Substitutions in a minibinder against a Labrys glyoxalase

The target is a glyoxalase from Labrys, possibly a single domain of the protein. Its site includes a stretch from N59 to S67, helical from R61 to A65, a loop from H89 to G92, and the strand residues S105, T107, G111, L113 and R115.

Target sequence: MNQAVTARLTGAIPTLASLSFEETTQFYQRLGFEVLHSDISFLLLHRDGVRVSFWLTGNRRVPQATSCWLEVTGIAALYEHFNALNIVHRKGHLEAKPWGTREFSITDCHGNLIRFAEQLQEH

Starting binder, 65 residues: QDYSKLSKAEKERAVDELMAEYKALIRQGKATEEVKRATAKEVAKIGLLNPQQSINYVERADLDV

Structure prediction before any mutation:
Amino acid sequence: MNQAVTARLTGAIPTLASLSFEETTQFYQRLGFEVLHSDISFLLLHRDGVRVSFWLTGNRRVPQATSCWLEVTGIAALYEHFNALNIVHRKGHLEAKPWGTREFSITDCHGNLIRFAEQLQEH
Amino acid sequence: QDYSKLSKAEKERAVDELMAEYKALIRQGKATEEVKRATAKEVAKIGLLNPQQSINYVERADLDV
């Protein structure tokens, strides 16, 4: 009997920057994330099977130069929730894009930009 | 300009001044791609951010203004 192992990529884990893991944890817990792992140099959060990681920096400008995309479903409901928390970026309110998604953006407590996107269905 | 002799506080102020100039150009409709790239190069020379971080940081200003 021949058993073949098929290698497949199963996801990606964005790496963002944090000035304080305590502050980052408190911020993301309001968004429904939970801590998966935390130590002095590494923080890993997760929600709905999606993981996001953070490294610690003392440079206040680094998070403001860092971003990631998260693919989602039910983006309208997610937007309503995050908009009620007043964290949606002023120029990043929910909008359909010419490349076939709906998207919105937030900034976290240290300035990381998180873009949320849902693929629009085609017929 | 030689930023290597500046204190951290002086480097921070230099970045703030560059960004303020760039944001003013955005508001005037004069923030061309060439101006953006030049600003990012100058920010990177200050040394608080590496070149890619400097590009990203300057591009964030387009969103913020």

Initially, the binder's first helix and the loop holding L48 and L49 meet the target around R61. Its third helix runs past target Q64 and A65, and its tail reaches target H89 to K91. None of these binders has been made or tested; all structures and binding effects are computed.

Each candidate is built from, and compared with, the best design so far. Substitutions always refer to the binder.

1. What is the expected affinity change for the E12W, Y57L, V65D variant? Result: A large decrease. No reliable binding pose emerges. Previously, E12 in helix 1 forms a salt bridge with target R61, Y57 in helix 3 hydrogen-bonds to the same arginine, and the backbone of V65 binds target R90 and K91. Tryptophan and leucine cannot supply those polar side-chain contacts, a plausible cause, though no substitution is tested alone.

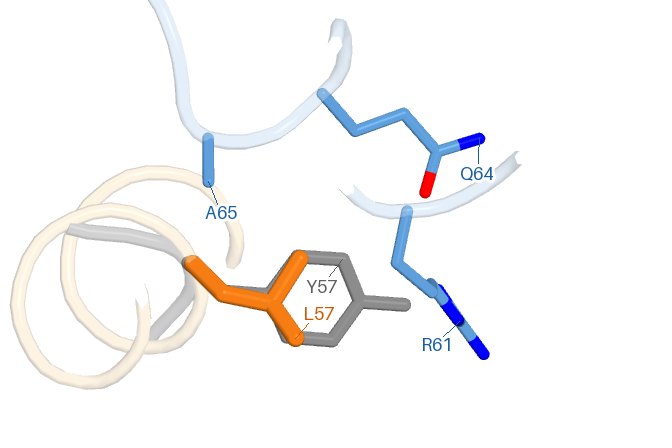
Y57L beside target R61, Q64 and A65, with the old side chain gray, the new one orange and target residues blue. Only one of the repeated predictions is pictured each time, with dashes for its possible hydrogen bonds; some don't hold up in repeat predictions, and the text doesn't count them.

2. Is the R60N, D62Y, D64Q variant predicted to be the better binder? Result: Yes, predicted better, and all three helix 3 substitutions carry forward. Binder N60 keeps the arginine's hydrogen bonds to the backbone of target Q64 and T66, giving up the one to G111. Binder Y62 makes a backbone hydrogen bond with target K91, which aspartate only grazes. Binder Q64 trades the aspartate's bonds with target H89 and R90 for packing against H89 and L113 and a hydrogen bond to T107. Neutral side chains may suit this partly nonpolar patch, but the credit belongs to the group.

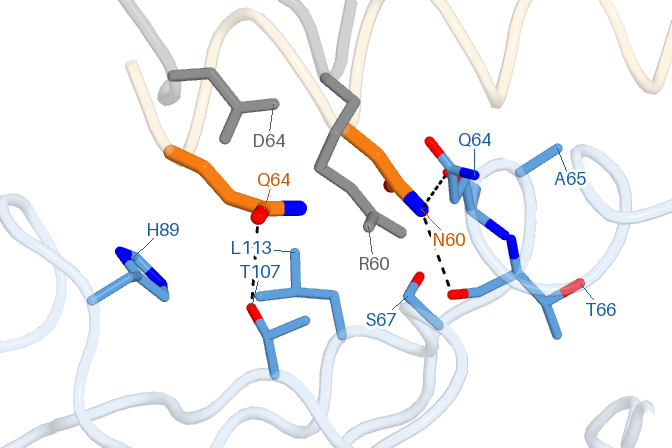
R60N and D64Q near target Q64, T66, H89, T107 and L113.

3. How should the E12D, N60R, Y62D, Q64H variant rank against the best design so far? Result: Below it in predicted binding. The shorter D12 still pairs with target R61 but loses the glutamate's salt bridge to target R60. Binder H64 finds no lasting contact where glutamine touches target H89, T107 and L113. These losses may outweigh the bond to target G111 that binder R60 recovers.

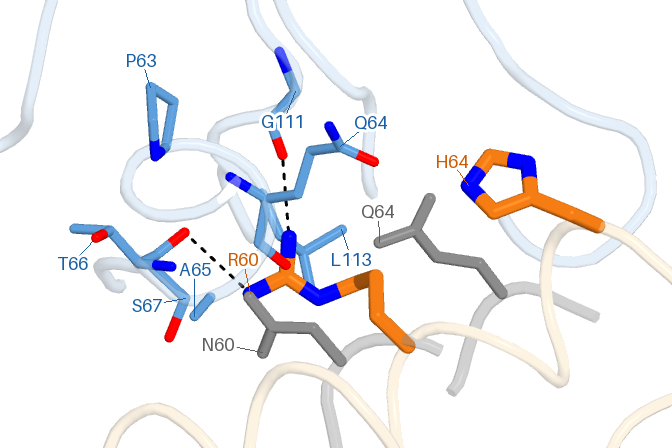
N60R and Q64H near target Q64, T66, G111 and L113.

4. Does L63W leave binding intact? Result: No, it is predicted to impair binding. Leucine in helix 3 rests on target L113, while tryptophan also reaches K91, G92 and S105. However, neighbouring binder Q64 loses its contacts with target H89, T107 and L113. In this setting, the large ring seems to gain surface at its neighbour's expense.

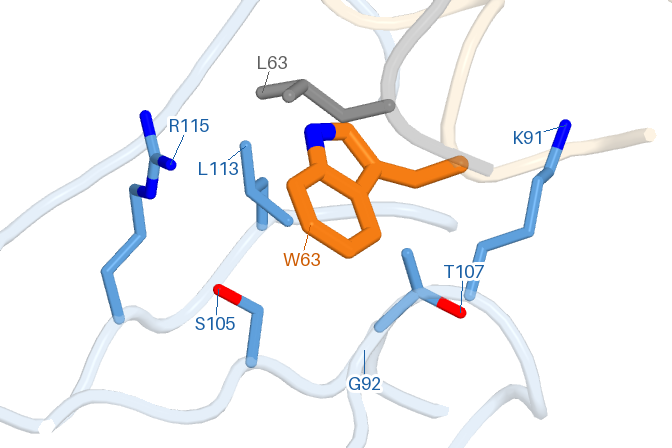
L63W near target K91, G92, S105 and L113, with the old binder laid onto the new pose.

5. Is the combination E12D, Q53H, N60D, Q64S expected to increase affinity? Result: No; a large decrease is expected. The variant has no convincing pose. Binder Q53 hardly touches the target, but N60 hydrogen-bonds to its backbone and binder Q64 to T107. Aspartate cannot donate hydrogen bonds as asparagine does, and serine lacks glutamine's reach. Either could contribute, as could shortening E12.

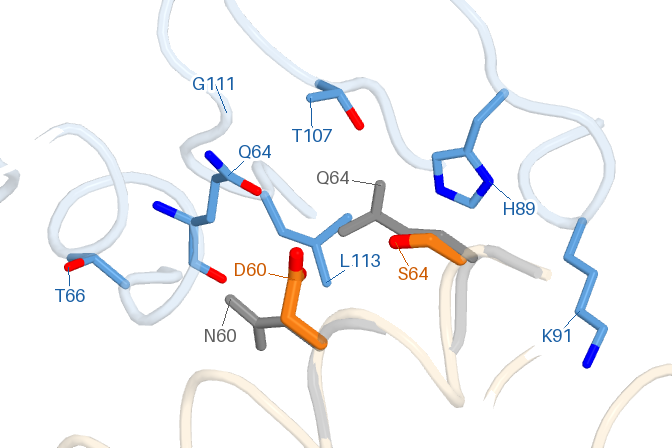
N60D and Q64S near target Q64, T66, H89, T107 and L113, with the variant laid onto the earlier design's pose.

6. What affinity change is expected from A9E? Result: None to speak of. Neither alanine nor glutamate at this helix 1 position makes a steady contact, so the added charge apparently has no partner on the target. A9 stays.

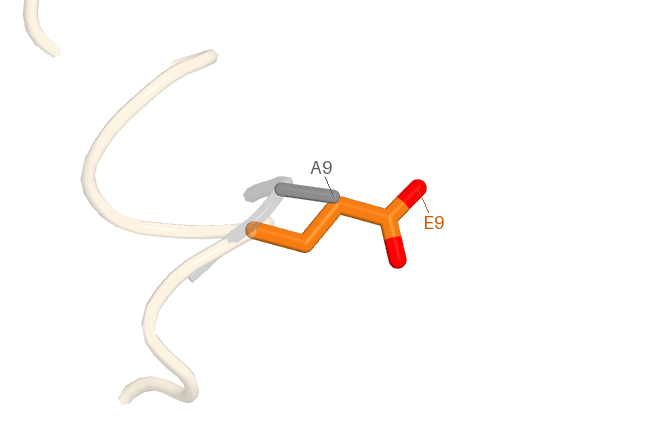
A9E, with no target residue close enough to be drawn.

7. Is the N60S variant predicted to bind better? Result: No, it is predicted to be far worse. Asparagine hydrogen-bonds to the backbone of target Q64 and T66 and lies against L113. Serine only brushes target Q64 and L113, and binder Q64 also loses its packing on L113. Being polar is apparently not enough here: the side chain must reach the target backbone.

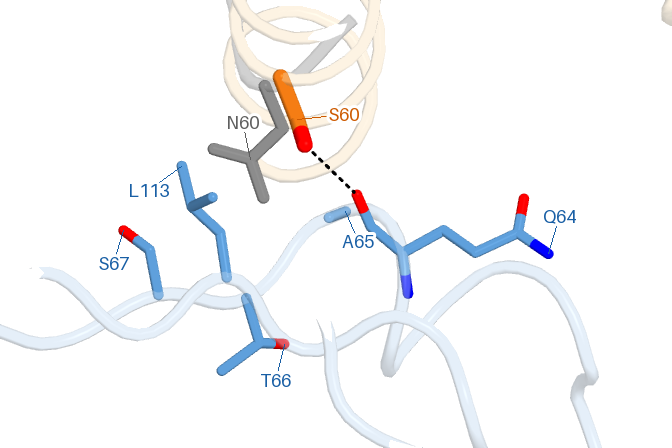
N60S beside target Q64, T66 and L113.

8. Where should the L63F variant rank against the best design so far? Result: Below it in predicted binding. Phenylalanine extends leucine's contact with target L113 to K91, S105 and R115. Yet binder Q64 loses its hold on target H89 and T107, and binder Y62 exchanges its backbone hydrogen bond with K91 for packing. As in candidate 4, an aromatic ring here appears to unsettle nearby contacts.

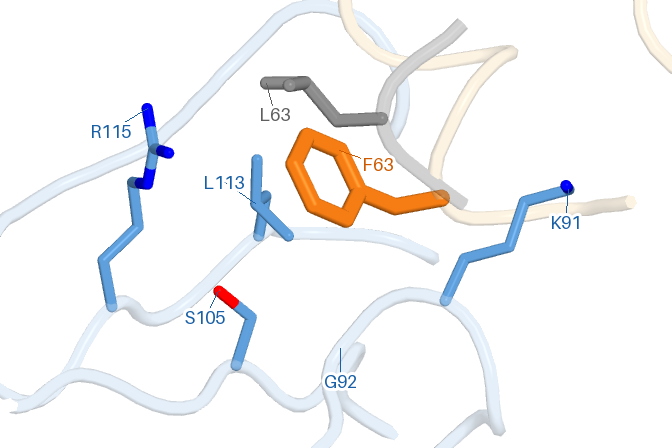
L63F near target K91, S105, L113 and R115, with the old binder laid onto the new pose.

9. Does V15M leave binding intact? Result: Yes, and it is predicted to improve it, so M15 carries forward. Both valine and methionine pack against target R61 from helix 1, so the contacts alone do not explain the gain. A longer, flexible, unbranched side chain may fit better along the arginine's hydrocarbon stem.

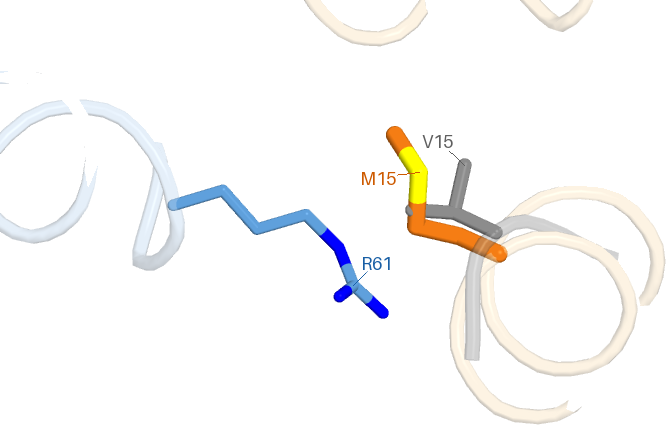
V15M beside target R61.

10. Is the combination E12R, M15R, Y57V, Q64F expected to raise affinity? Result: No; a large drop is expected. No dependable pose is found. Arginines replace a salt-bridge partner and a packing partner of target R61, probably bringing like charges together. Valine also removes the hydroxyl of Y57, and phenylalanine cannot make the hydrogen bond from binder Q64 to target T107. Their separate effects are unknown.

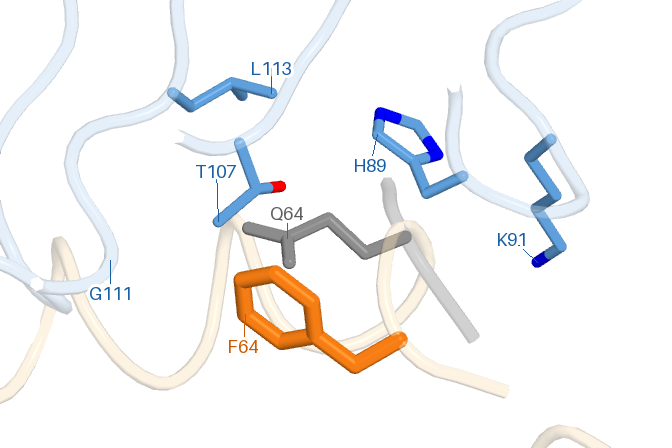
Q64F near target H89, K91, T107 and L113, with the variant laid onto the earlier design's pose.

11. What is the expected affinity change for the M19Q, K41R, L48F, L63W variant? Result: An increase, and all four substitutions carry forward. Binder positions 19 and 41 have no steady target contact before or after. In the loop, F48 keeps leucine's backbone hydrogen bond with target N59 and adds packing on R61, where a ring can suit arginine's flat, charged end. Binder W63 reaches beyond target L113 to K91 and R115. Binder Y62 gains packing on K91 and binder Q64 a backbone bond with H89, while Y57 loses packing on target R61 and A65 and D16 its salt bridge to target R60. Since L63W alone is predicted to hurt in candidate 4, it either fits differently here or is offset by the other changes.

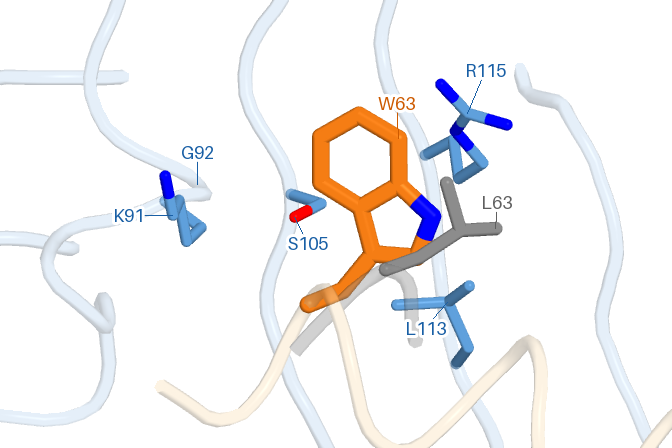
L63W near target K91, L113 and R115.

12. Is the M15R, D16F, Y57F, Q64L variant predicted to be the better binder? Result: No, predicted far worse. It settles into no trustworthy pose. Three substitutions alter partners of target R61: the packing methionine becomes positive, D16 loses the charge for its salt bridge, and Y57 loses its hydroxyl. Together they probably undo that cluster, though replacing binder Q64 beside target H89 may also count.

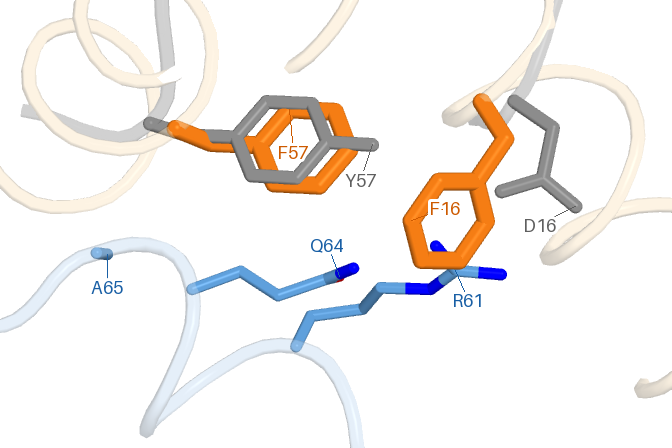
Y57F and D16F near target R61, Q64 and A65, with the variant laid onto the earlier design's pose.

13. How should the M15I variant rank against the best design so far? Result: Far below it in predicted binding. Isoleucine still packs on target R61, but binder Y57 loses its hydrogen bond to that arginine and packs against R61 and A65 instead. Like valine, isoleucine branches next to the backbone and may fit less well than methionine. The lost bond could add to the cost.

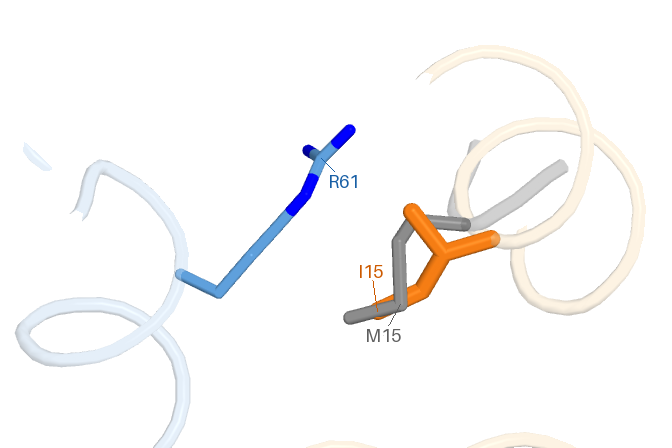
M15I beside target R61.

14. Does N56H leave binding intact? Result: Yes, predicted binding is essentially untouched. Asparagine and histidine both rest against target A65 from helix 3, a simple contact that either seems able to supply. N56 stays.

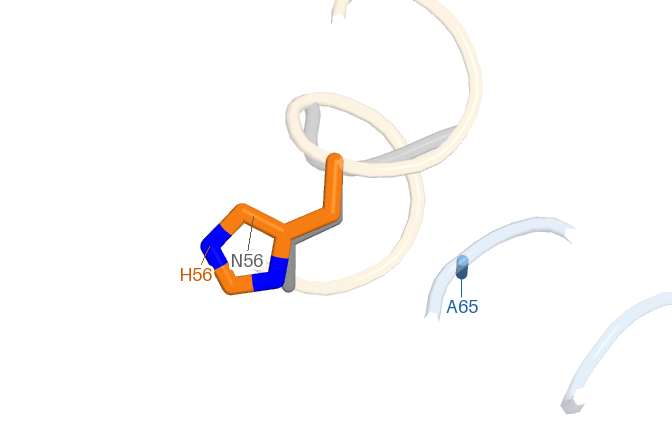
N56H beside target A65.

15. Is the combination N60A, Y62D, W63L expected to increase affinity? Result: No; a large decrease is expected. No credible pose remains. Alanine cannot make the hydrogen bonds of binder N60 to the target backbone, and the rings that cover target K91, L113 and R115 are gone. Candidate 7 suggests that losing N60 could do much of the damage, but it is not isolated here.

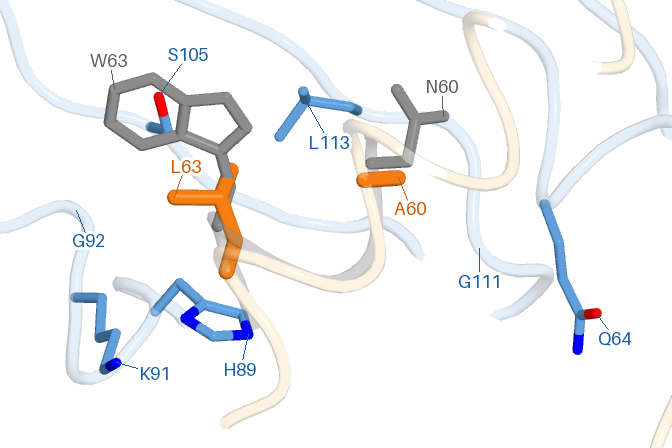
W63L and N60A near target Q64, K91 and L113, with the variant laid onto the earlier design's pose.

16. What affinity change is expected for the F48Y, L49F, Y57E, Y62E variant? Result: A large decrease. The pose is too uncertain to show new contacts. Beforehand, binder F48 and L49 lie against target R61, with L49 also touching V62 and A65, and bulkier residues may crowd this spot. Glutamates could in principle pair with target R61 and K91, but they remove the tyrosine rings that pack on target Q64 and K91. The cause cannot be assigned to one substitution.

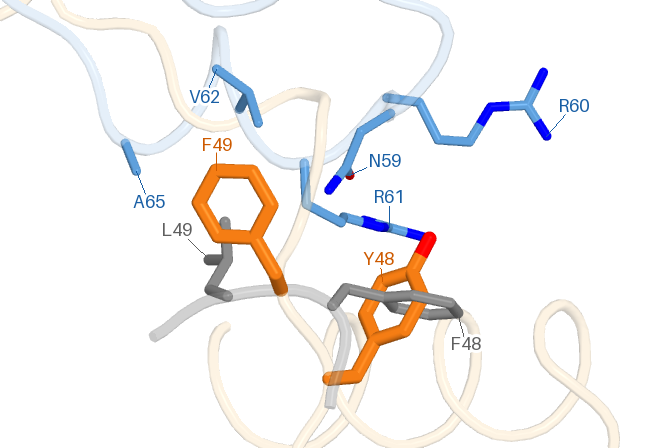
L49F and F48Y near target N59, R61, V62 and A65, with the variant laid onto the earlier design's pose.

The best design overall is candidate 11, which carries V15M, M19Q, K41R, L48F, R60N, D62Y, L63W and D64Q. It is predicted to bind far better than the starting binder, with a confidently modelled interface.

Final sequence: QDYSKLSKAEKERAMDELQAEYKALIRQGKATEEVKRATAREVAKIGFLNPQQSINYVENAYWQV

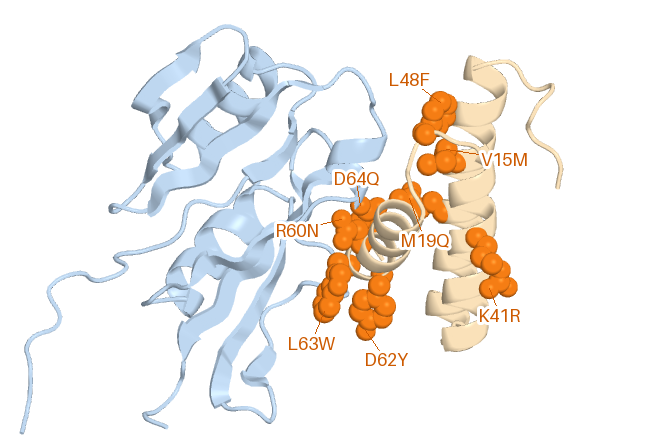
The whole final complex, with the target pale blue, the binder pale orange and side chains that differ from the start as orange spheres.

The predictions favor a binder that surrounds target R61: acids at binder positions 12 and 16, a hydrogen-bonding tyrosine at 57, and nonpolar packing from M15, F48 and L49. Methionine at 15 has direct support, beating both valine and isoleucine. The other preferences in this cluster rest on contacts and grouped substitutions.

Along helix 3, the predictions favor a side chain at binder position 60 that can reach and hydrogen-bond to the backbone of target Q64 and T66, as asparagine does. Binder Y62 and W63 cover target K91, with W63 extending to L113 and R115, while binder Q64 and V65 make backbone bonds with the H89 to K91 loop. Position 9 tolerates glutamate, and position 56 histidine.

The predictions argue against serine at binder position 60, branched side chains at 15, and combinations that strip polar partners from target R61 or place positive charge beside it. An aromatic ring at binder position 63 needs care, since it appears in an improved design only alongside other substitutions.